The binder covers a stretch of β-sheet and neighbouring loops on a nuclear transport factor 2 family protein from Actinomycetes. This surface has a hydrophobic centre, with charged side chains and a glycine-rich loop at its margins. The binder is a helical miniprotein of 79 residues. All structures and effects on binding described here are computed, not measured.

Target sequence: MSDNVVSRFFELGAKEDLDGAWECFADDGVWILPEGDGPGTTLNKQEIREHIEKMNELSHQITAQGLEGVFEKPVFLTGGEQAVVEWSLRKIGGDVIERGIDLFTLRDGKILVKDVFRKA

Starting binder sequence: QEEKEAEERLLKLAESFFESFLKSGKKVDDKEAWEAKAERYLRLFEILSERFENSPEFRELAREFKSFMLSFSFSYYVV

Here is the predicted structure of the unmutated complex.
Amino acid sequence: MSDNVVSRFFELGAKEDLDGAWECFADDGVWILPEGDGPGTTLNKQEIREHIEKMNELSHQITAQGLEGVFEKPVFLTGGEQAVVEWSLRKIGGDVIERGIDLFTLRDGKILVKDVFRKA
Amino acid sequence: QEEKEAEERLLKLAESFFESFLKSGKKVDDKEAWEAKAERYLRLFEILSERFENSPEFRELAREFKSFMLSFSFSYYVV
């Protein structure tokens, strides 16, 4: 298991350890969604648990359609309290359909903010 | 070496994202919604600017983005 919480979050999610992935968030942590034209929906810790389940279900649907989500190794910014993860949705062995960035703000080894940006 | 490569990758990613976002602003129906979304991108941009302050390429992108946002606001609020 990785020493940094960002990598650990994705590793736990990939293993379908949804409670483990959820506990990577601080109790006051938030996940900001890329959906809509506005500032995006902000989820609190309780709403994040349900969202993690929805994302896990979506990953199965994506795989069933011959697609894959790819999350790159985190790039830690100066000070180590923020990290950037590039992600993409692509055809297996083929073209990128969609891509984005996750910007993580960390506190005391927990995720305080997971801010998701989709490339327009 | 590894740090250098990660910085270069992040810079290119930032260029791609901000350019694409700026293009999206040229054809919006809901200006207020786009501006609210732009505020999130500006915060991301500010964070990256603090980390890559010595990159000539990033400084040029930063100037272009700020110039566009000023021009965009002027165009929509003066008329």

In the starting design, binder helix 1 runs across target V84, E86 and I101 toward K119. Helix 2 extends from the target loop at D37–P39, over F117 and L103, to L77 and Q82. Each trial is compared with the baseline, the best design up to that point.

## Trial 1: F17L

F17L, in helix 1, makes the design more likely to bind, by the model. The phenylalanine spreads over target R99, G100, I101, F117, R118 and K119, whereas the leucine touches only I101. Elsewhere on the helix, binder L10 gains contact with target I101, L13 with R99, and R9 with E86. A smaller side chain that is still hydrophobic may let the whole helix settle more closely against the sheet. F17L enters the baseline.

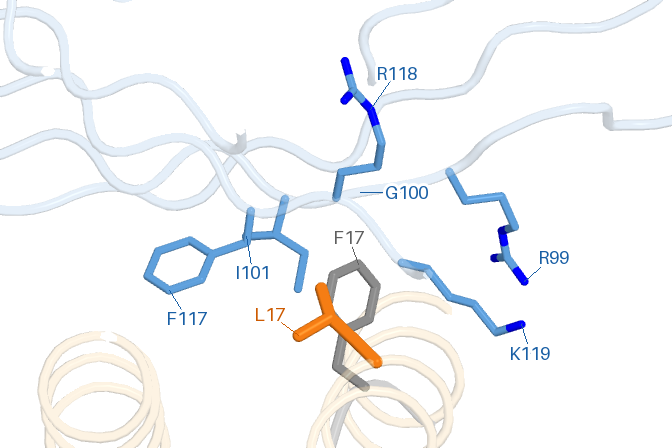
F17L near target R99, G100, I101, F117, R118 and K119, with the old side chain in gray, the new one in orange and target residues in blue. Dashes in these pictures mark polar contacts in a single prediction; the discussion ignores those that don't recur across predictions.

## Trial 2: R9P and L44F

With R9P in helix 1 and L44F in helix 2, predicted binding becomes much less likely. In the baseline, R9 forms salt bridges with target E72 and E86, and L44 rests against target L103 and F117. The variant cannot be placed reliably on the target, so its contacts are unknown. Proline removes the charge and tends to disrupt a helix, while phenylalanine adds bulk at the centre of the interface. This trial alone cannot apportion the loss, and neither substitution is kept.

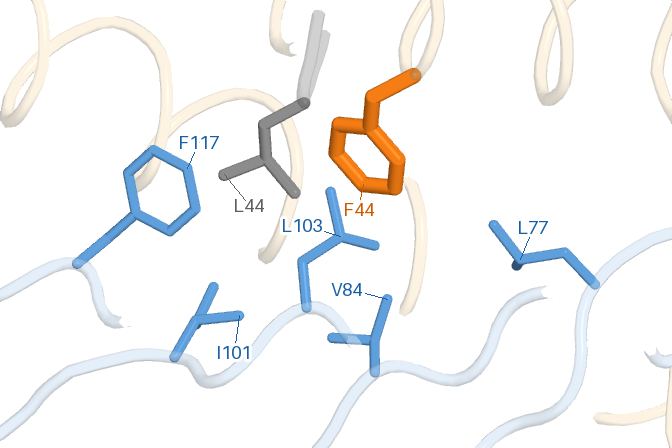
L44F with target L77, V84, I101, L103 and F117.

## Trial 3: L17N

The model rates L17N much less likely to bind. The baseline leucine lies against target I101, and with asparagine no dependable arrangement of the complex emerges. The two side chains are similar in size, but the polar amide probably pays a cost for shedding water beside a hydrocarbon surface that offers no hydrogen bond in return. L17 stays.

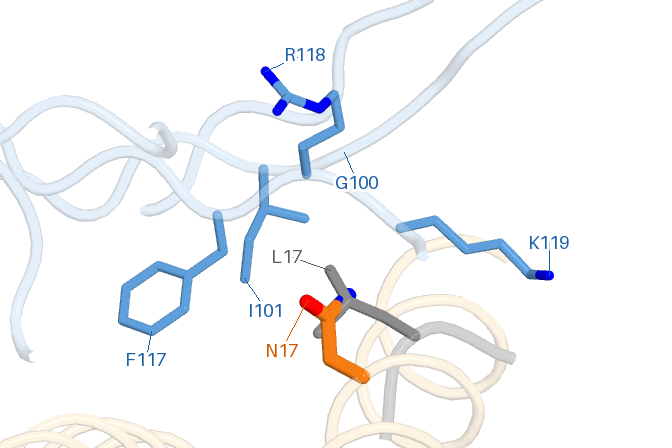
L17N beside target G100, I101, F117, R118 and K119.

## Trial 4: L17A

L17A also leaves the design much less likely to bind in the model. The variant has no well-defined position on the target. Alanine is nonpolar and suits a helix, but its methyl group is probably too short to replace the leucine's contact with target I101. Together with the phenylalanine and asparagine results, this suggests that position 17 needs a hydrophobic side chain of intermediate size. The baseline is unchanged.

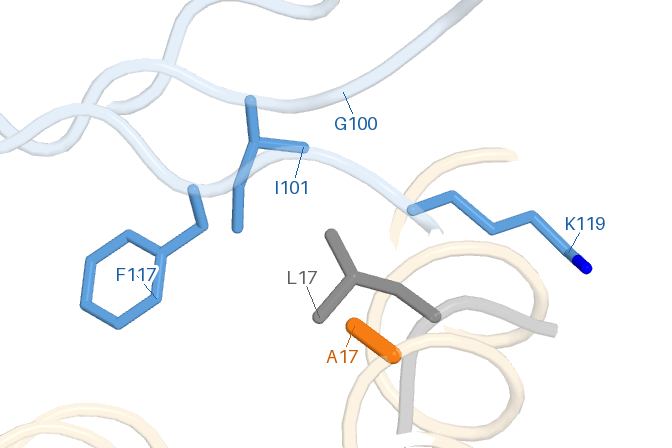
L17A beside target G100, I101, F117 and K119.

## Trial 5: R9K

Binding is less likely with R9K, by the model. The arginine pairs with target E72 and E86 and also lies along the E86 side chain, while the placement of the lysine variant is uncertain. Because lysine keeps the positive charge, charge alone appears insufficient here. The longer reach and broad guanidinium group of arginine may be what allows it to span the two glutamates. R9 is retained.

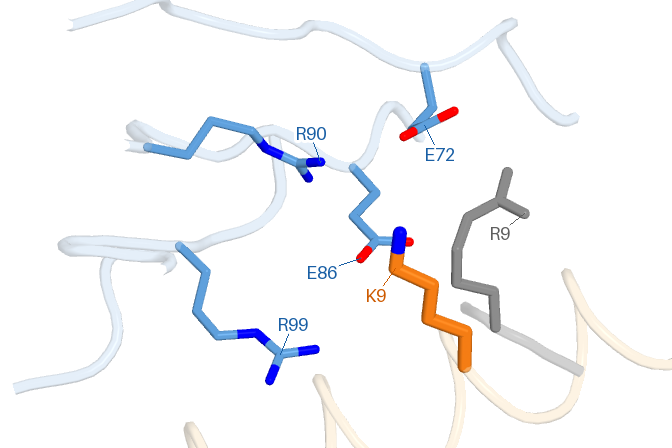
R9K with target E72, E86, R90 and R99.

## Trial 6: L44F

On its own, L44F makes the design less likely to bind, according to the model. The leucine sits against target L103 and F117, and no trustworthy complex is obtained with phenylalanine. A rigid ring may be too large for this space between helix and sheet. The loss is smaller than in trial 2, which suggests that R9P adds a penalty of its own there. L44 remains in the baseline.

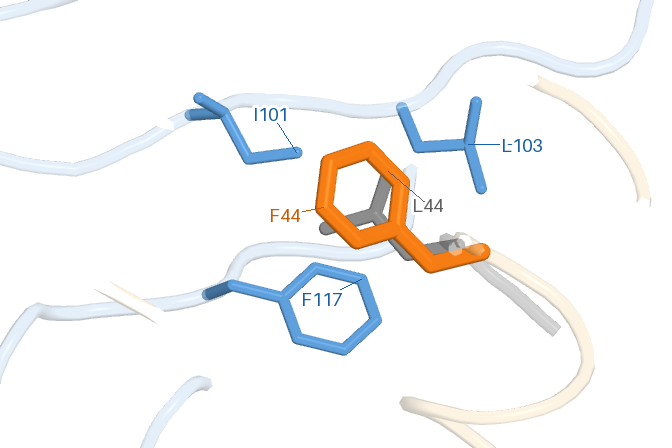
L44F with target I101, L103 and F117.

## Trial 7: A14V

A14V, in helix 1, lowers the predicted likelihood of binding. The alanine only grazes target I101, and the model finds no convincing fit for the valine variant. Valine branches close to the backbone and is less favourable in a helix, so it could crowd this spot or weaken helix 1. The contacts do not distinguish these explanations. A14 is kept.

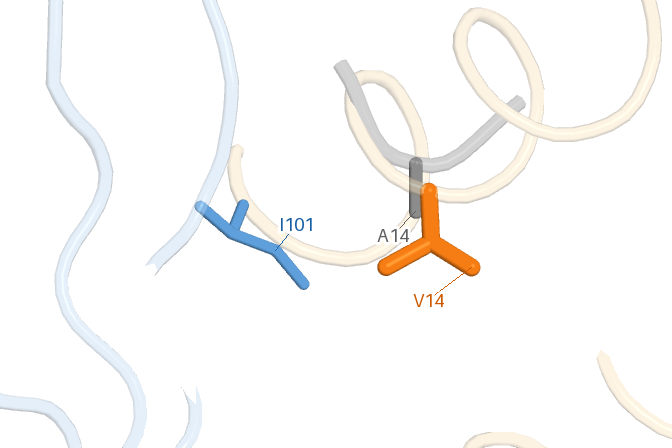
A14V next to target I101.

## Trial 8: K37R and R51I

Together, K37R and R51I make the design much more likely to bind, by the model. They lie toward opposite ends of helix 2. K37 hydrogen-bonds to the backbone of target P34 and touches G38, whereas R37 bonds to the backbone of G36 and lies along D37 and G38. Arginine's several donor groups are well suited to the exposed carbonyls of a glycine-rich loop.

At position 51, the arginine hydrogen-bonds to the backbone of target F76 and touches L77. Isoleucine gives up that bond but nestles against F76, L77 and V84, a nonpolar patch that plausibly prefers a hydrocarbon side chain. Binder L48 also gains contact with target V84, while binder L10 loses V75 and V84. Neither substitution is tested alone, so the gain belongs to the pair, and both are carried forward.

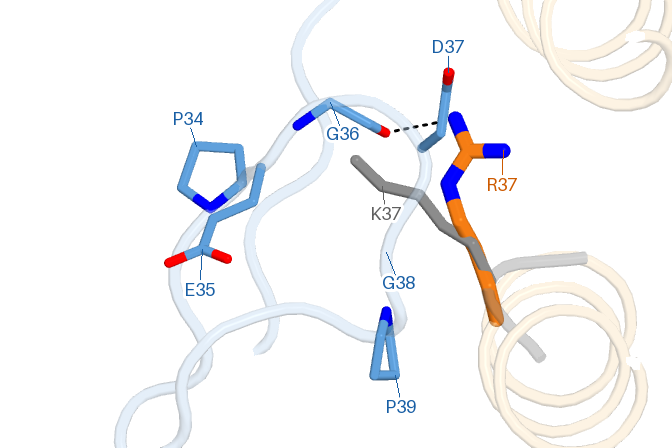
K37R beside the target loop from P34 to P39.

## Trial 9: I47V

I47V, in helix 2, yields a design that the model finds much less likely to bind. The isoleucine contacts target Q82 and L103. Valine, shorter by one carbon, keeps L103 but trades Q82 for L77. It may fill the space less completely, although this modest change in contacts does not fully explain so large a loss. I47 stays.

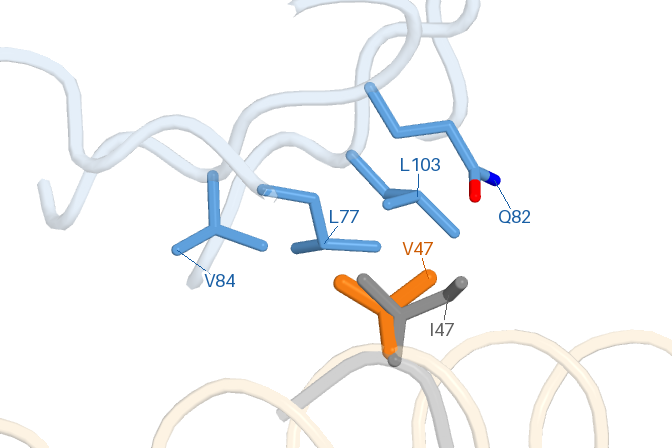
I47V with target L77, Q82, V84 and L103.

## Trial 10: R40K

With R40K, in helix 2, the design is more likely to bind in the model. Lysine preserves the arginine's salt bridge with target D115, its hydrogen bonds to the backbone of P39 and V116, and its contact with F117. It loses contact with I32 and now lies against P39 and D115. Nearby, binder A36 reaches target G38, and binder R37 adds hydrogen bonds to the backbone of P34 and G38.

The slimmer lysine may satisfy the same polar partners while letting the helix approach the loop more closely. The preference is the reverse of that at position 9, so the choice between these two cations appears to depend on local geometry. R40K joins the baseline.

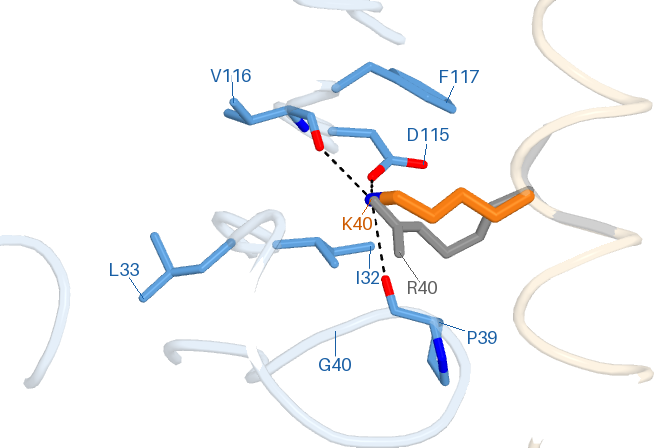
R40K with target I32, P39, D115, V116 and F117.

## Trial 11: E2I and L48Y

The combination of E2I and L48Y is much less likely to bind, by the model. In the baseline, E2 at the start of helix 1 has no persistent contact with the target, and L48 in helix 2 rests on target V84. The variant's position on the target is unresolved. A large ring with a polar hydroxyl may fit poorly against V84, but an effect of E2I on the binder itself cannot be excluded. Both substitutions are discarded.

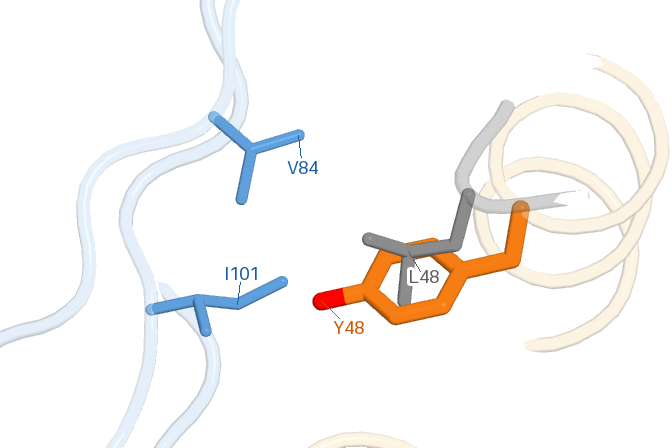
L48Y near target V84 and I101.

## Trial 12: L13I and S75G

L13I with S75G leaves the design about as likely to bind as the baseline, by the model. In helix 1, isoleucine meets the same target residues as leucine, namely E86, R99, G100 and I101, although binder L17 loses its contact with I101. Position 75, in helix 3, makes no lasting contact as either serine or glycine. The pair is tolerated, probably because one change conserves size and hydrophobicity and the other lies outside the interface. Neither is adopted.

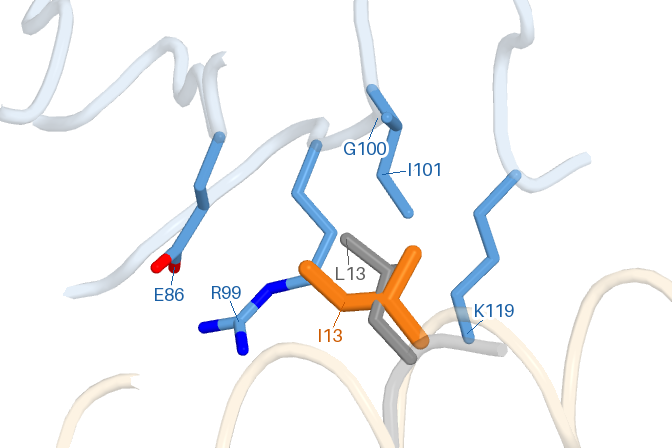
L13I with target E86, R99, G100, I101 and K119.

## Trial 13: L17F

Restoring the starting residue with L17F makes predicted binding much less likely. In the current baseline, L17 contacts target I101, F117 and K119, while the phenylalanine variant cannot be positioned with confidence. The direction agrees with trial 1, but the difference is larger. The substitutions since adopted in helix 2 may favour a fit that leaves less room for the ring. L17 is retained.

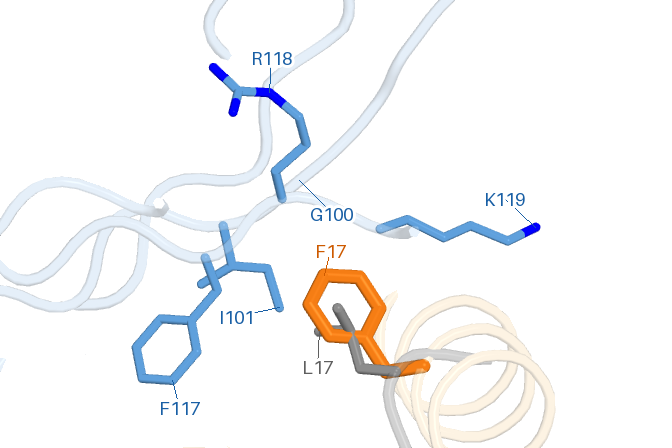
L17F beside target G100, I101, F117, R118 and K119.

## Trial 14: R37Y and I47F

By the model, R37Y and I47F together make the design much less likely to bind. Tyrosine lies against target D37, G38 and P39 but lacks the arginine's hydrogen bonds to the backbone of P34, G36 and G38. Phenylalanine at 47 keeps target Q82 and L103 and extends to V75, L77, A83 and V84.

Other contacts shift as well. Binder S24 reaches target D37, E50 reaches L77, and A36 moves from G38 to P39. Binder K40 loses its hydrogen bond to P39, and L44 loses I101. The wider aromatic contact apparently fails to compensate for lost hydrogen bonds or a displaced helix, though the two substitutions cannot be judged separately. Neither is kept.

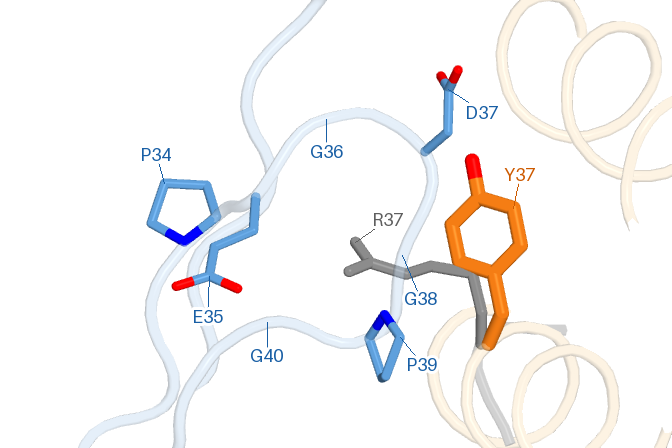
R37Y beside the target loop from P34 to G40.

## Trial 15: F21H

F21H, in helix 1, is much less likely to bind according to the model. Neither side chain makes sustained contact with the target, yet binder L17, one helical turn away, loses target I101 and F117. The effect therefore seems indirect. F21 may support the binder's own packing and so hold L17 in place, a role that the more polar histidine would fill poorly. F21 stays.

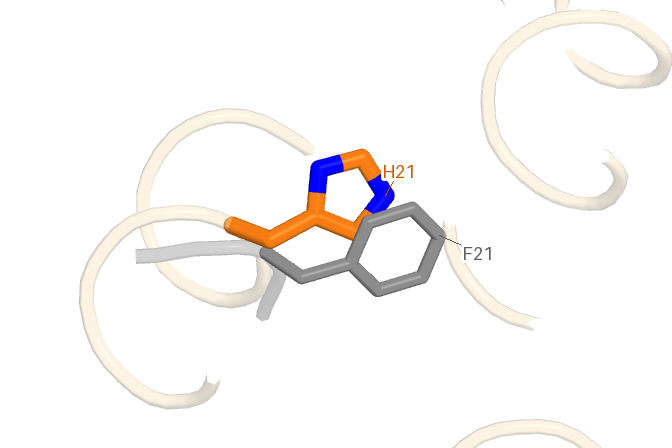
F21H, with no target residue close enough to be drawn.

## Trial 16: K12S

The predicted likelihood of binding is essentially unchanged by K12S. The lysine, in helix 1, has no stable target contact, and the serine only brushes target R99. Binder L13 loses contact with target E86 at no evident cost. Position 12 appears peripheral, and the substitution is not carried forward.

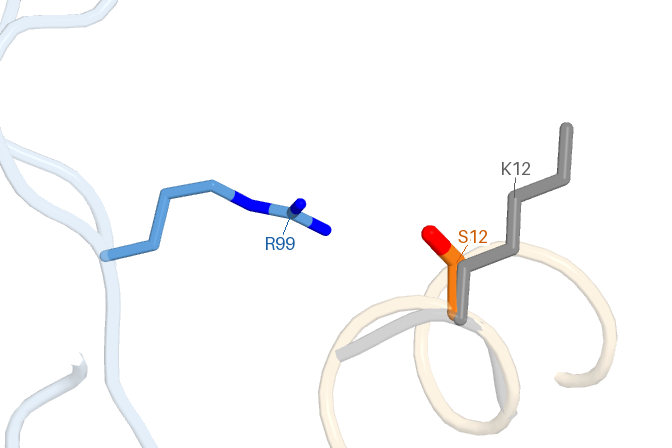
K12S near target R99.

## Final design and the target's preferences

The best design is the baseline reached in trial 10, carrying F17L, K37R, R40K and R51I. By the model, it is much more likely to bind than the starting design, and its interface is predicted with confidence.

Final binder sequence: QEEKEAEERLLKLAESLFESFLKSGKKVDDKEAWEARAEKYLRLFEILSEIFENSPEFRELAREFKSFMLSFSFSYYVV

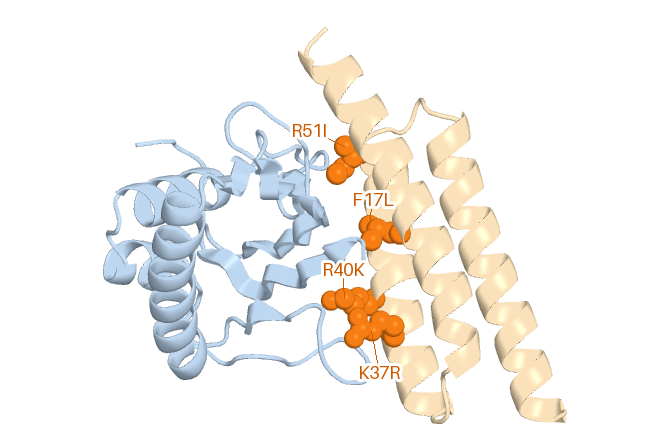
The whole final complex, with the target in pale blue, the binder in pale orange and the side chains that differ from the start as orange spheres.

The predictions favour closely fitted aliphatic side chains over the target's hydrophobic centre. Binder L10, L13, L17 and L44 surround target I101, and L17, Y41 and L44 cover F117. Binder I47 meets target Q82 and L103, while L48, I51 and F52 cover the patch formed by V75, F76, L77 and V84. Leucine is preferred at 17 and 44, and isoleucine at 47.

At the margins, the predictions favour specific cations. Arginine at binder position 9 spans target E72 and E86, and lysine at 40 pairs with D115 and the nearby backbone, with binder R43 also engaging D115. Arginine at 37 bonds to the loop from P34 to G38, although its benefit, like that of I51, is seen only with the two together.

The predictions disfavour phenylalanine at binder positions 17 and 44, a polar or very small residue at 17, valine at 14 or 47, and lysine or proline at 9. Designs with aromatic rings at 37 and 47, or at 48, also fare poorly, though only as double substitutions. Positions 12 and 75 appear tolerant, but F21 is best preserved even though it does not touch the target.